# Nanobody variants against a Collinsella PqqD family protein

Target, a PqqD family protein from Collinsella: MGERRQDIGVGALLFESEPDEERLCIEARMLTDGGMVIHQESEGDLTLWCFEESPHRVDTVLGHEAVRGLAEYFHVDTTEQLVEVLVMEFCGYDAAVRVRRLLKRLELAYEVHEHPVVR

Starting nanobody (numbered sequentially, not by an antibody scheme): EVQLVESGGGVVQPGGSLRLSCAASGFDFDEYLMSWVRQAPGKGPEWVSSIYESGSYALYADSVKGRFTISRDNSKNTLYLQMNSLRPEDTALYYCAKEARRDRWPEYSSQGTLVTVSS

All structures and outcomes here are computed predictions, with no lab measurement behind them.

## 1. Positions 33 and 52

The binder takes methionine in place of Leu33 and phenylalanine in place of Tyr52. Leu33 rests against target Tyr73, while Tyr52 hydrogen-bonds to the target's Phe74 backbone and touches Phe74, Val85, Met88 and Glu89. Computed binding goes down sharply from the start. No reliable pose emerges, perhaps partly because phenylalanine lacks tyrosine's hydrogen-bonding hydroxyl.

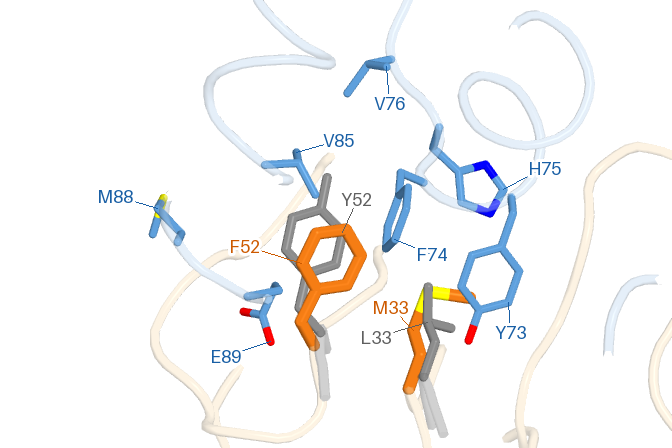
Phenylalanine in place of Tyr52 and methionine in place of Leu33 (old side chains gray, new orange), with target Tyr73, Phe74 and Met88 in blue. Each close-up shows one of several predicted models, with close polar atoms joined by dashes; the description keeps to bonds found in a majority of the models.

## 2. Positions 31 and 99

This design has tryptophan in place of Glu31 and tyrosine in place of Glu99. The glutamates form salt bridges with target Arg101 and Arg105, respectively. The pair is computed to be strongly unfavorable. The binder's placement becomes uncertain, plausibly because both charge pairs are lost.

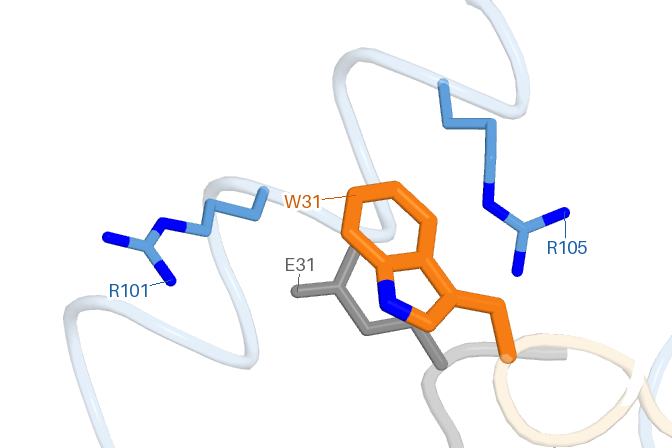
Tryptophan in place of Glu31, with target Arg101 and Arg105.

## 3. Positions 50, 54 and 59

The mutations are glutamine in place of Ser50, histidine in place of Ser54 and serine in place of Leu59. Ser50 grazes target His75, Leu59 lies against it, and Ser54 hydrogen-bonds to target Glu89. Computed binding drops steeply. The pose is unresolved, and histidine may fit poorly where a small hydroxyl meets the carboxylate.

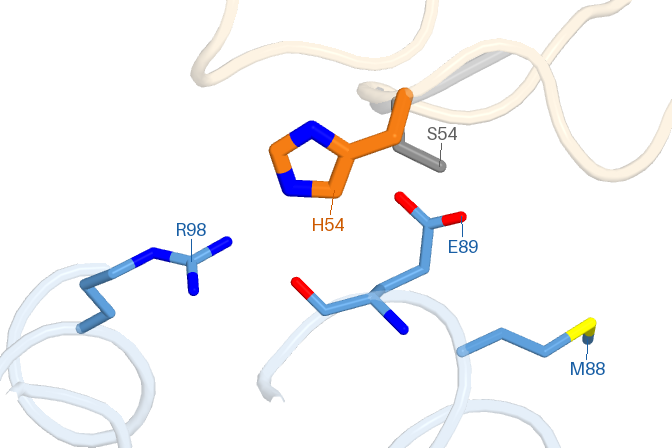
Histidine in place of Ser54, overlaid on the earlier pose with target Met88 and Glu89.

## 4. Positions 33 and 99

Tyrosine goes in place of Leu33 and leucine in place of Glu99. Both original residues touch target Tyr73, and Glu99 pairs with target Arg105. The change is computed to be very unfavorable. No dependable complex is predicted, possibly reflecting crowding or the lost charge.

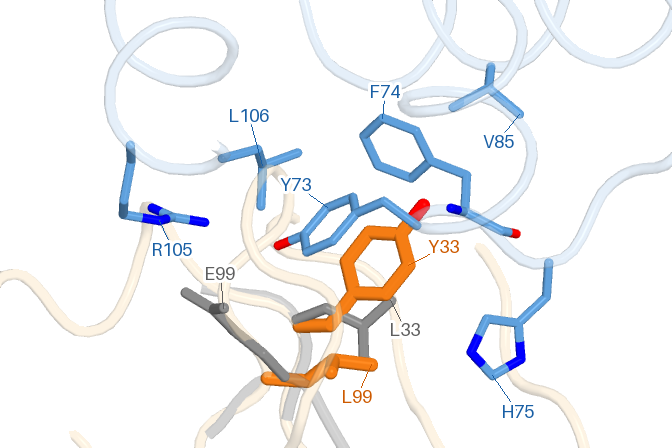
Tyrosine in place of Leu33 and leucine in place of Glu99, overlaid on the earlier pose with target Tyr73 and Arg105.

## 5. Positions 54 and 59

The binder carries valine in place of Ser54, which hydrogen-bonds to target Glu89, and phenylalanine in place of Leu59, which contacts target His75. Computed binding goes down. The pose is uncertain, but valine's lack of a hydroxyl may contribute.

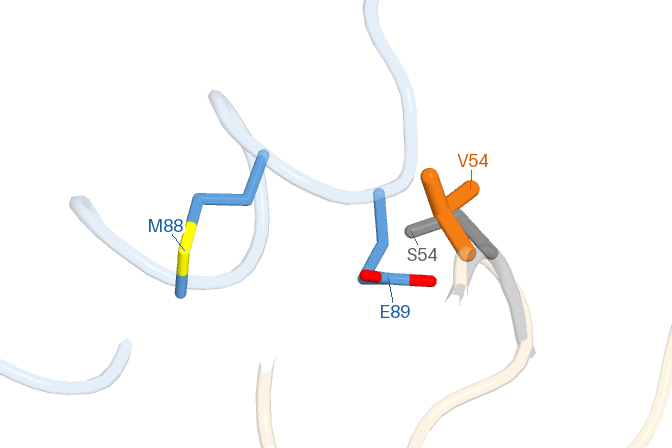
Valine in place of Ser54, overlaid on the earlier pose with target Met88 and Glu89.

## 6. Positions 53, 100 and 103

This design has glutamine in place of Glu53, valine in place of Ala100 and serine in place of Asp103. Glu53 hydrogen-bonds to target Tyr73 and sits near the like-charged target Glu89. Ala100 grazes target His75, and Asp103 has no consistent partner. The set is computed to be favorable and becomes the best design so far.

Gln53 keeps the Tyr73 bond, Val100 brushes target Arg105 and Leu106, and Ser103 stays free. Binder Glu31 gains a salt bridge to target Arg105. Relief of repulsion from Glu89 is a likely reason, though no mutation is tested alone.

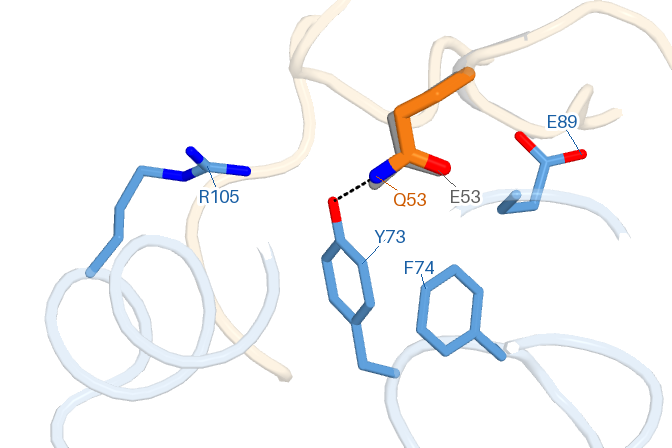
Glutamine in place of Glu53, with target Tyr73 and Glu89.

## 7. Positions 54 and 102

Lysine goes in place of Ser54, the partner of target Glu89, and histidine in place of binder Arg102, now against target Glu72. Computed binding falls far below the best design so far. No clear pose results. Although lysine could complement Glu89, it may be too long here.

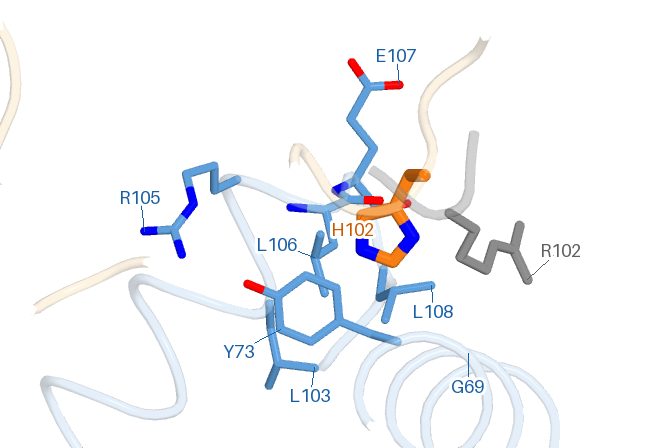
Histidine in place of Arg102, overlaid on the earlier pose with target Gly69, Leu106 and Leu108.

## 8. Positions 32 and 50

The mutations are proline in place of Tyr32, which leans on target Arg105, and histidine in place of Ser50, which skims target His75. They are computed to be strongly unfavorable. The binder cannot be placed reliably. Proline may distort the loop, or histidine may crowd His75.

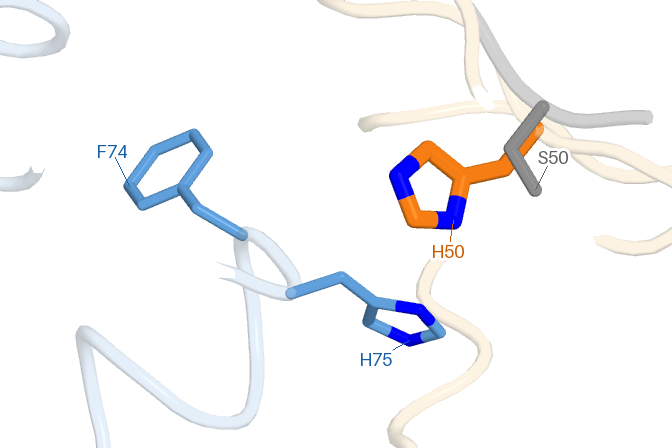
Histidine in place of Ser50, with target Phe74 and His75.

## 9. Positions 53 and 56

The binder takes phenylalanine in place of Gln53 and methionine in place of Ser56. The old residues hydrogen-bond to target Tyr73 and Glu89, respectively. Computed binding goes up sharply, making this the best design so far.

Phe53 nestles against target Tyr73, Phe74, Glu89 and Phe90, with a backbone hydrogen bond to Glu89. Met56 has no lasting contact. Binder Tyr57 now meets target Met88 and binder Glu99 hydrogen-bonds to target Tyr73 and His75, while Glu31 loses its bridge to target Arg105. Filling an aromatic patch with a ring probably explains the gain, although the mutations are not separated.

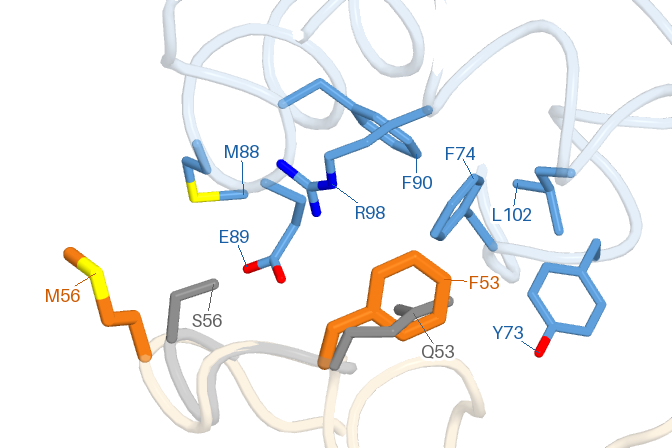
Phenylalanine in place of Gln53 and methionine in place of Ser56, with target Tyr73, Phe74, Glu89 and Phe90.

## 10. Positions 50, 54 and 102

Aspartate goes in place of both Ser50 and Ser54, and glycine in place of Arg102. On the target, Ser50 grazes His75, Ser54 bonds to Glu89, and Arg102 now touches Gly69 and Leu108. Computed binding goes down greatly. The pose is unsettled, and repulsion between Asp54 and target Glu89 is one possible cause.

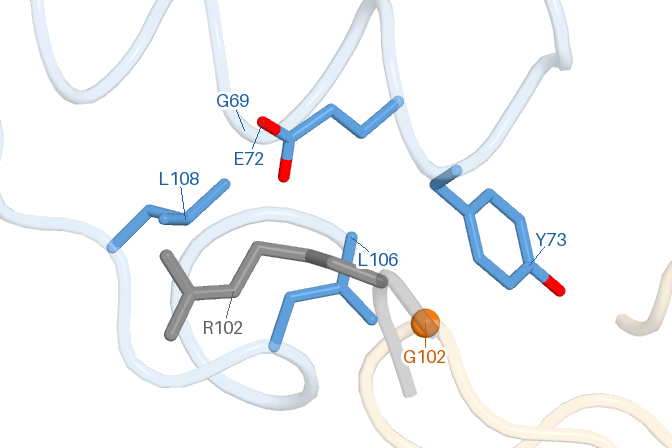
Glycine in place of Arg102, overlaid on the earlier pose with target Gly69 and Leu108.

## 11. Positions 33 and 99

This design has tyrosine in place of Leu33, which contacts target Tyr73 and Phe74, and threonine in place of Glu99, which hydrogen-bonds to target Tyr73 and His75. It is computed to be highly unfavorable. As in design 4, no trustworthy pose appears, and either added bulk or the missing glutamate could be responsible.

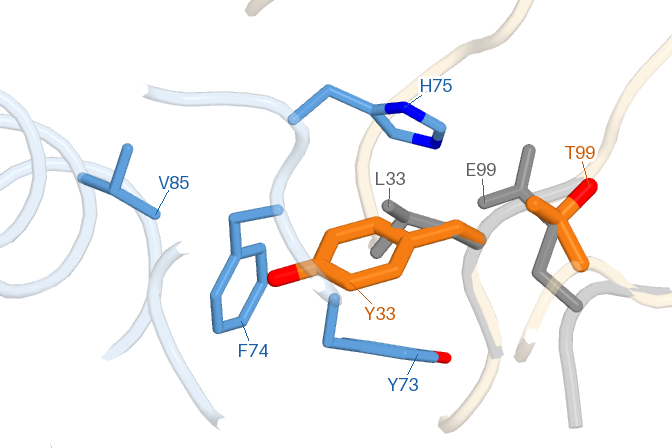
Tyrosine in place of Leu33 and threonine in place of Glu99, overlaid on the earlier pose with target Tyr73 and His75.

## 12. Positions 33, 52 and 53

The mutations are glutamate in place of Leu33, phenylalanine in place of Tyr52 and glutamine in place of Phe53. All three old residues touch target Phe74. Computed binding drops steeply. Placement is uncertain, perhaps because polar side chains suit this aromatic surface poorly.

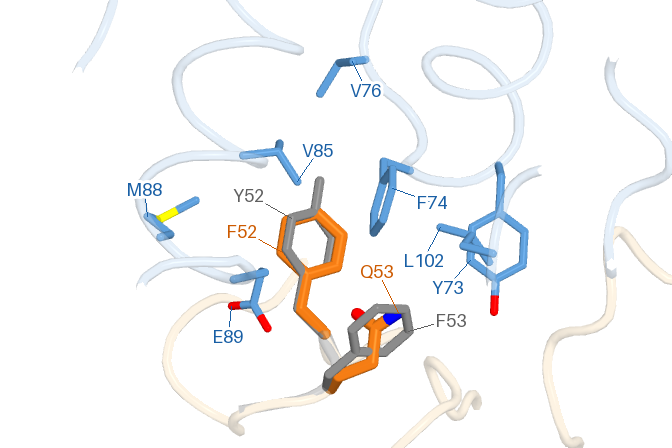
Glutamine in place of Phe53 and phenylalanine in place of Tyr52, overlaid on the earlier pose with target Phe74 and Glu89.

## 13. Positions 32, 53 and 57

The binder carries leucine in place of Tyr32, alanine in place of Phe53 and phenylalanine in place of Tyr57. The old rings contact the target's Arg105, aromatic patch and Met88, respectively. The set is computed to be strongly unfavorable. The pose shifts: Phe57 still meets Met88, but Leu32 only brushes the target and Ala53 keeps just its backbone bond. Lost ring packing is the likely cost.

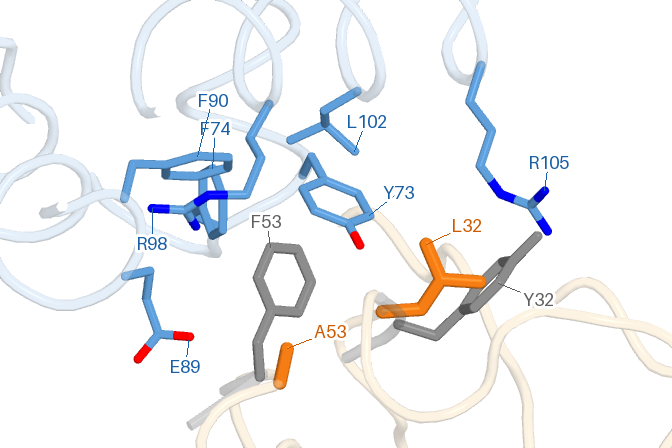
Alanine in place of Phe53 and leucine in place of Tyr32, with target Phe74, Phe90 and Arg105.

## 14. Positions 50 and 52

Isoleucine goes in place of Ser50, which skims target His75, and leucine in place of Tyr52, which spans target Phe74, Val85, Met88 and Glu89. Computed binding goes down sharply. Ile50 presses on His75, which loses its hydrogen bond with binder Glu99. Leu52 reaches only Val85 and Glu89, suggesting that tyrosine's length and hydroxyl matter.

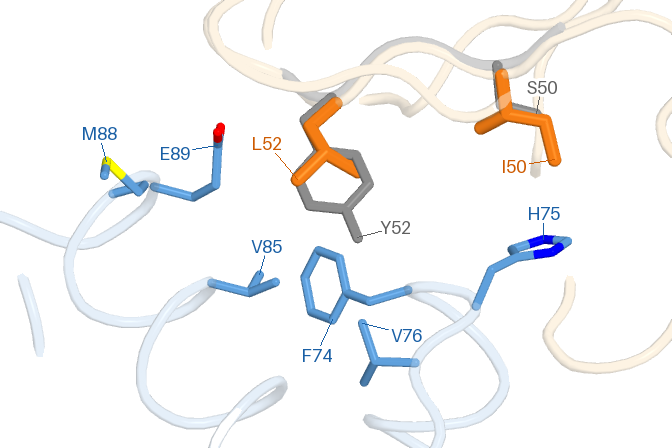
Leucine in place of Tyr52 and isoleucine in place of Ser50, with target Phe74, His75 and Val85.

## 15. Positions 53, 56 and 105

This design has glutamine in place of Phe53, serine in place of Met56 and phenylalanine in place of binder Trp105. Of these, only Phe53 steadily contacts the target. The change is computed to be very unfavorable. Ser56 engages target Met88 and Glu89, but Gln53 hardly reaches the aromatic patch, and binder Tyr57 and Arg102 lose their packing. Serine's contacts apparently cannot compensate.

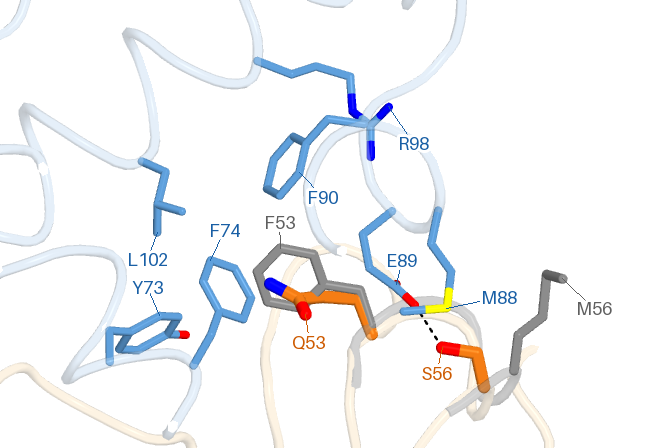
Glutamine in place of Phe53 and serine in place of Met56, with target Phe74, Met88 and Glu89.

## 16. Positions 31, 53 and 101

The binder takes aspartate in place of Glu31, leucine in place of Phe53 and tryptophan in place of its Arg101. Glu31 pairs with target Arg101, Phe53 fills the aromatic patch, and binder Arg101 pairs with target Glu107. Computed binding goes down. Trp101 lies against target Glu72, Tyr73 and Leu106, but both salt bridges vanish and Leu53 packs against only target Phe74. These losses probably outweigh the new packing.

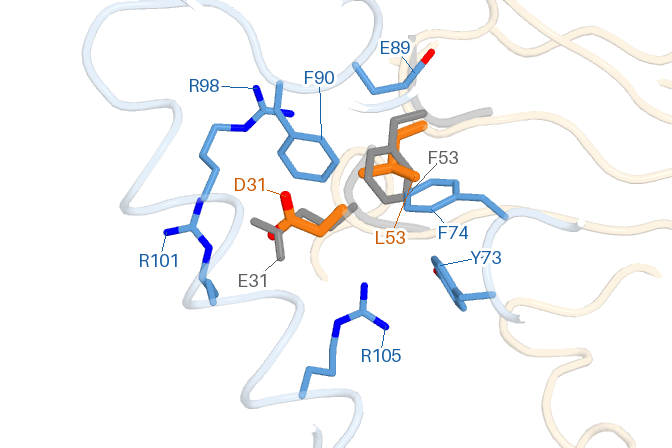
Leucine in place of Phe53 and aspartate in place of Glu31, with target Phe74, Phe90 and Arg101.

## What the predictions favor

Design 9, which includes the mutations of design 6, is the best overall, with predicted binding far above the start: EVQLVESGGGVVQPGGSLRLSCAASGFDFDEYLMSWVRQAPGKGPEWVSSIYFSGMYALYADSVKGRFTISRDNSKNTLYLQMNSLRPEDTALYYCAKEVRRSRWPEYSSQGTLVTVSS

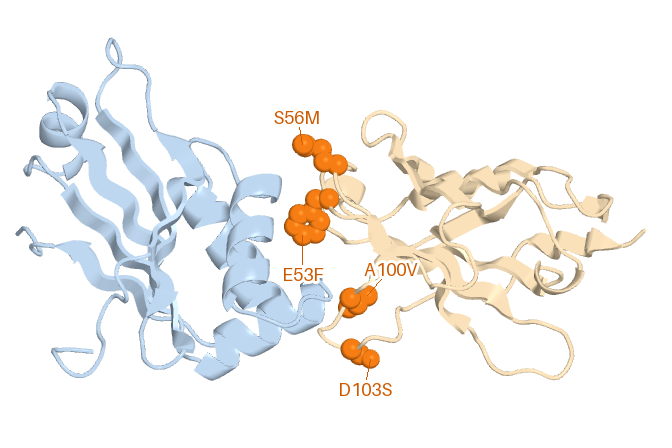
The final complex, with the target pale blue, the binder pale orange and side chains that differ from the start as orange spheres.

Because mutations always come in groups, single-position preferences are inferences. The predictions favor covering the target's Tyr73, Phe74, Val85, Met88 and Phe90 with a hydrophobic cluster: an aromatic ring at binder position 53, tyrosine with its hydroxyl at 52, leucine at 33 and a ring at 57.

Around this core, they favor a small hydroxyl at 54 for target Glu89, glutamates at 31 and 99 for target Arg101 and His75, and arginine at 101 for target Glu107. Binder Tyr32, Leu59 and Arg102 add packing. They disfavor negative charge near target Glu89, smaller side chains at 52 or 53, and bulk at 50 or 54.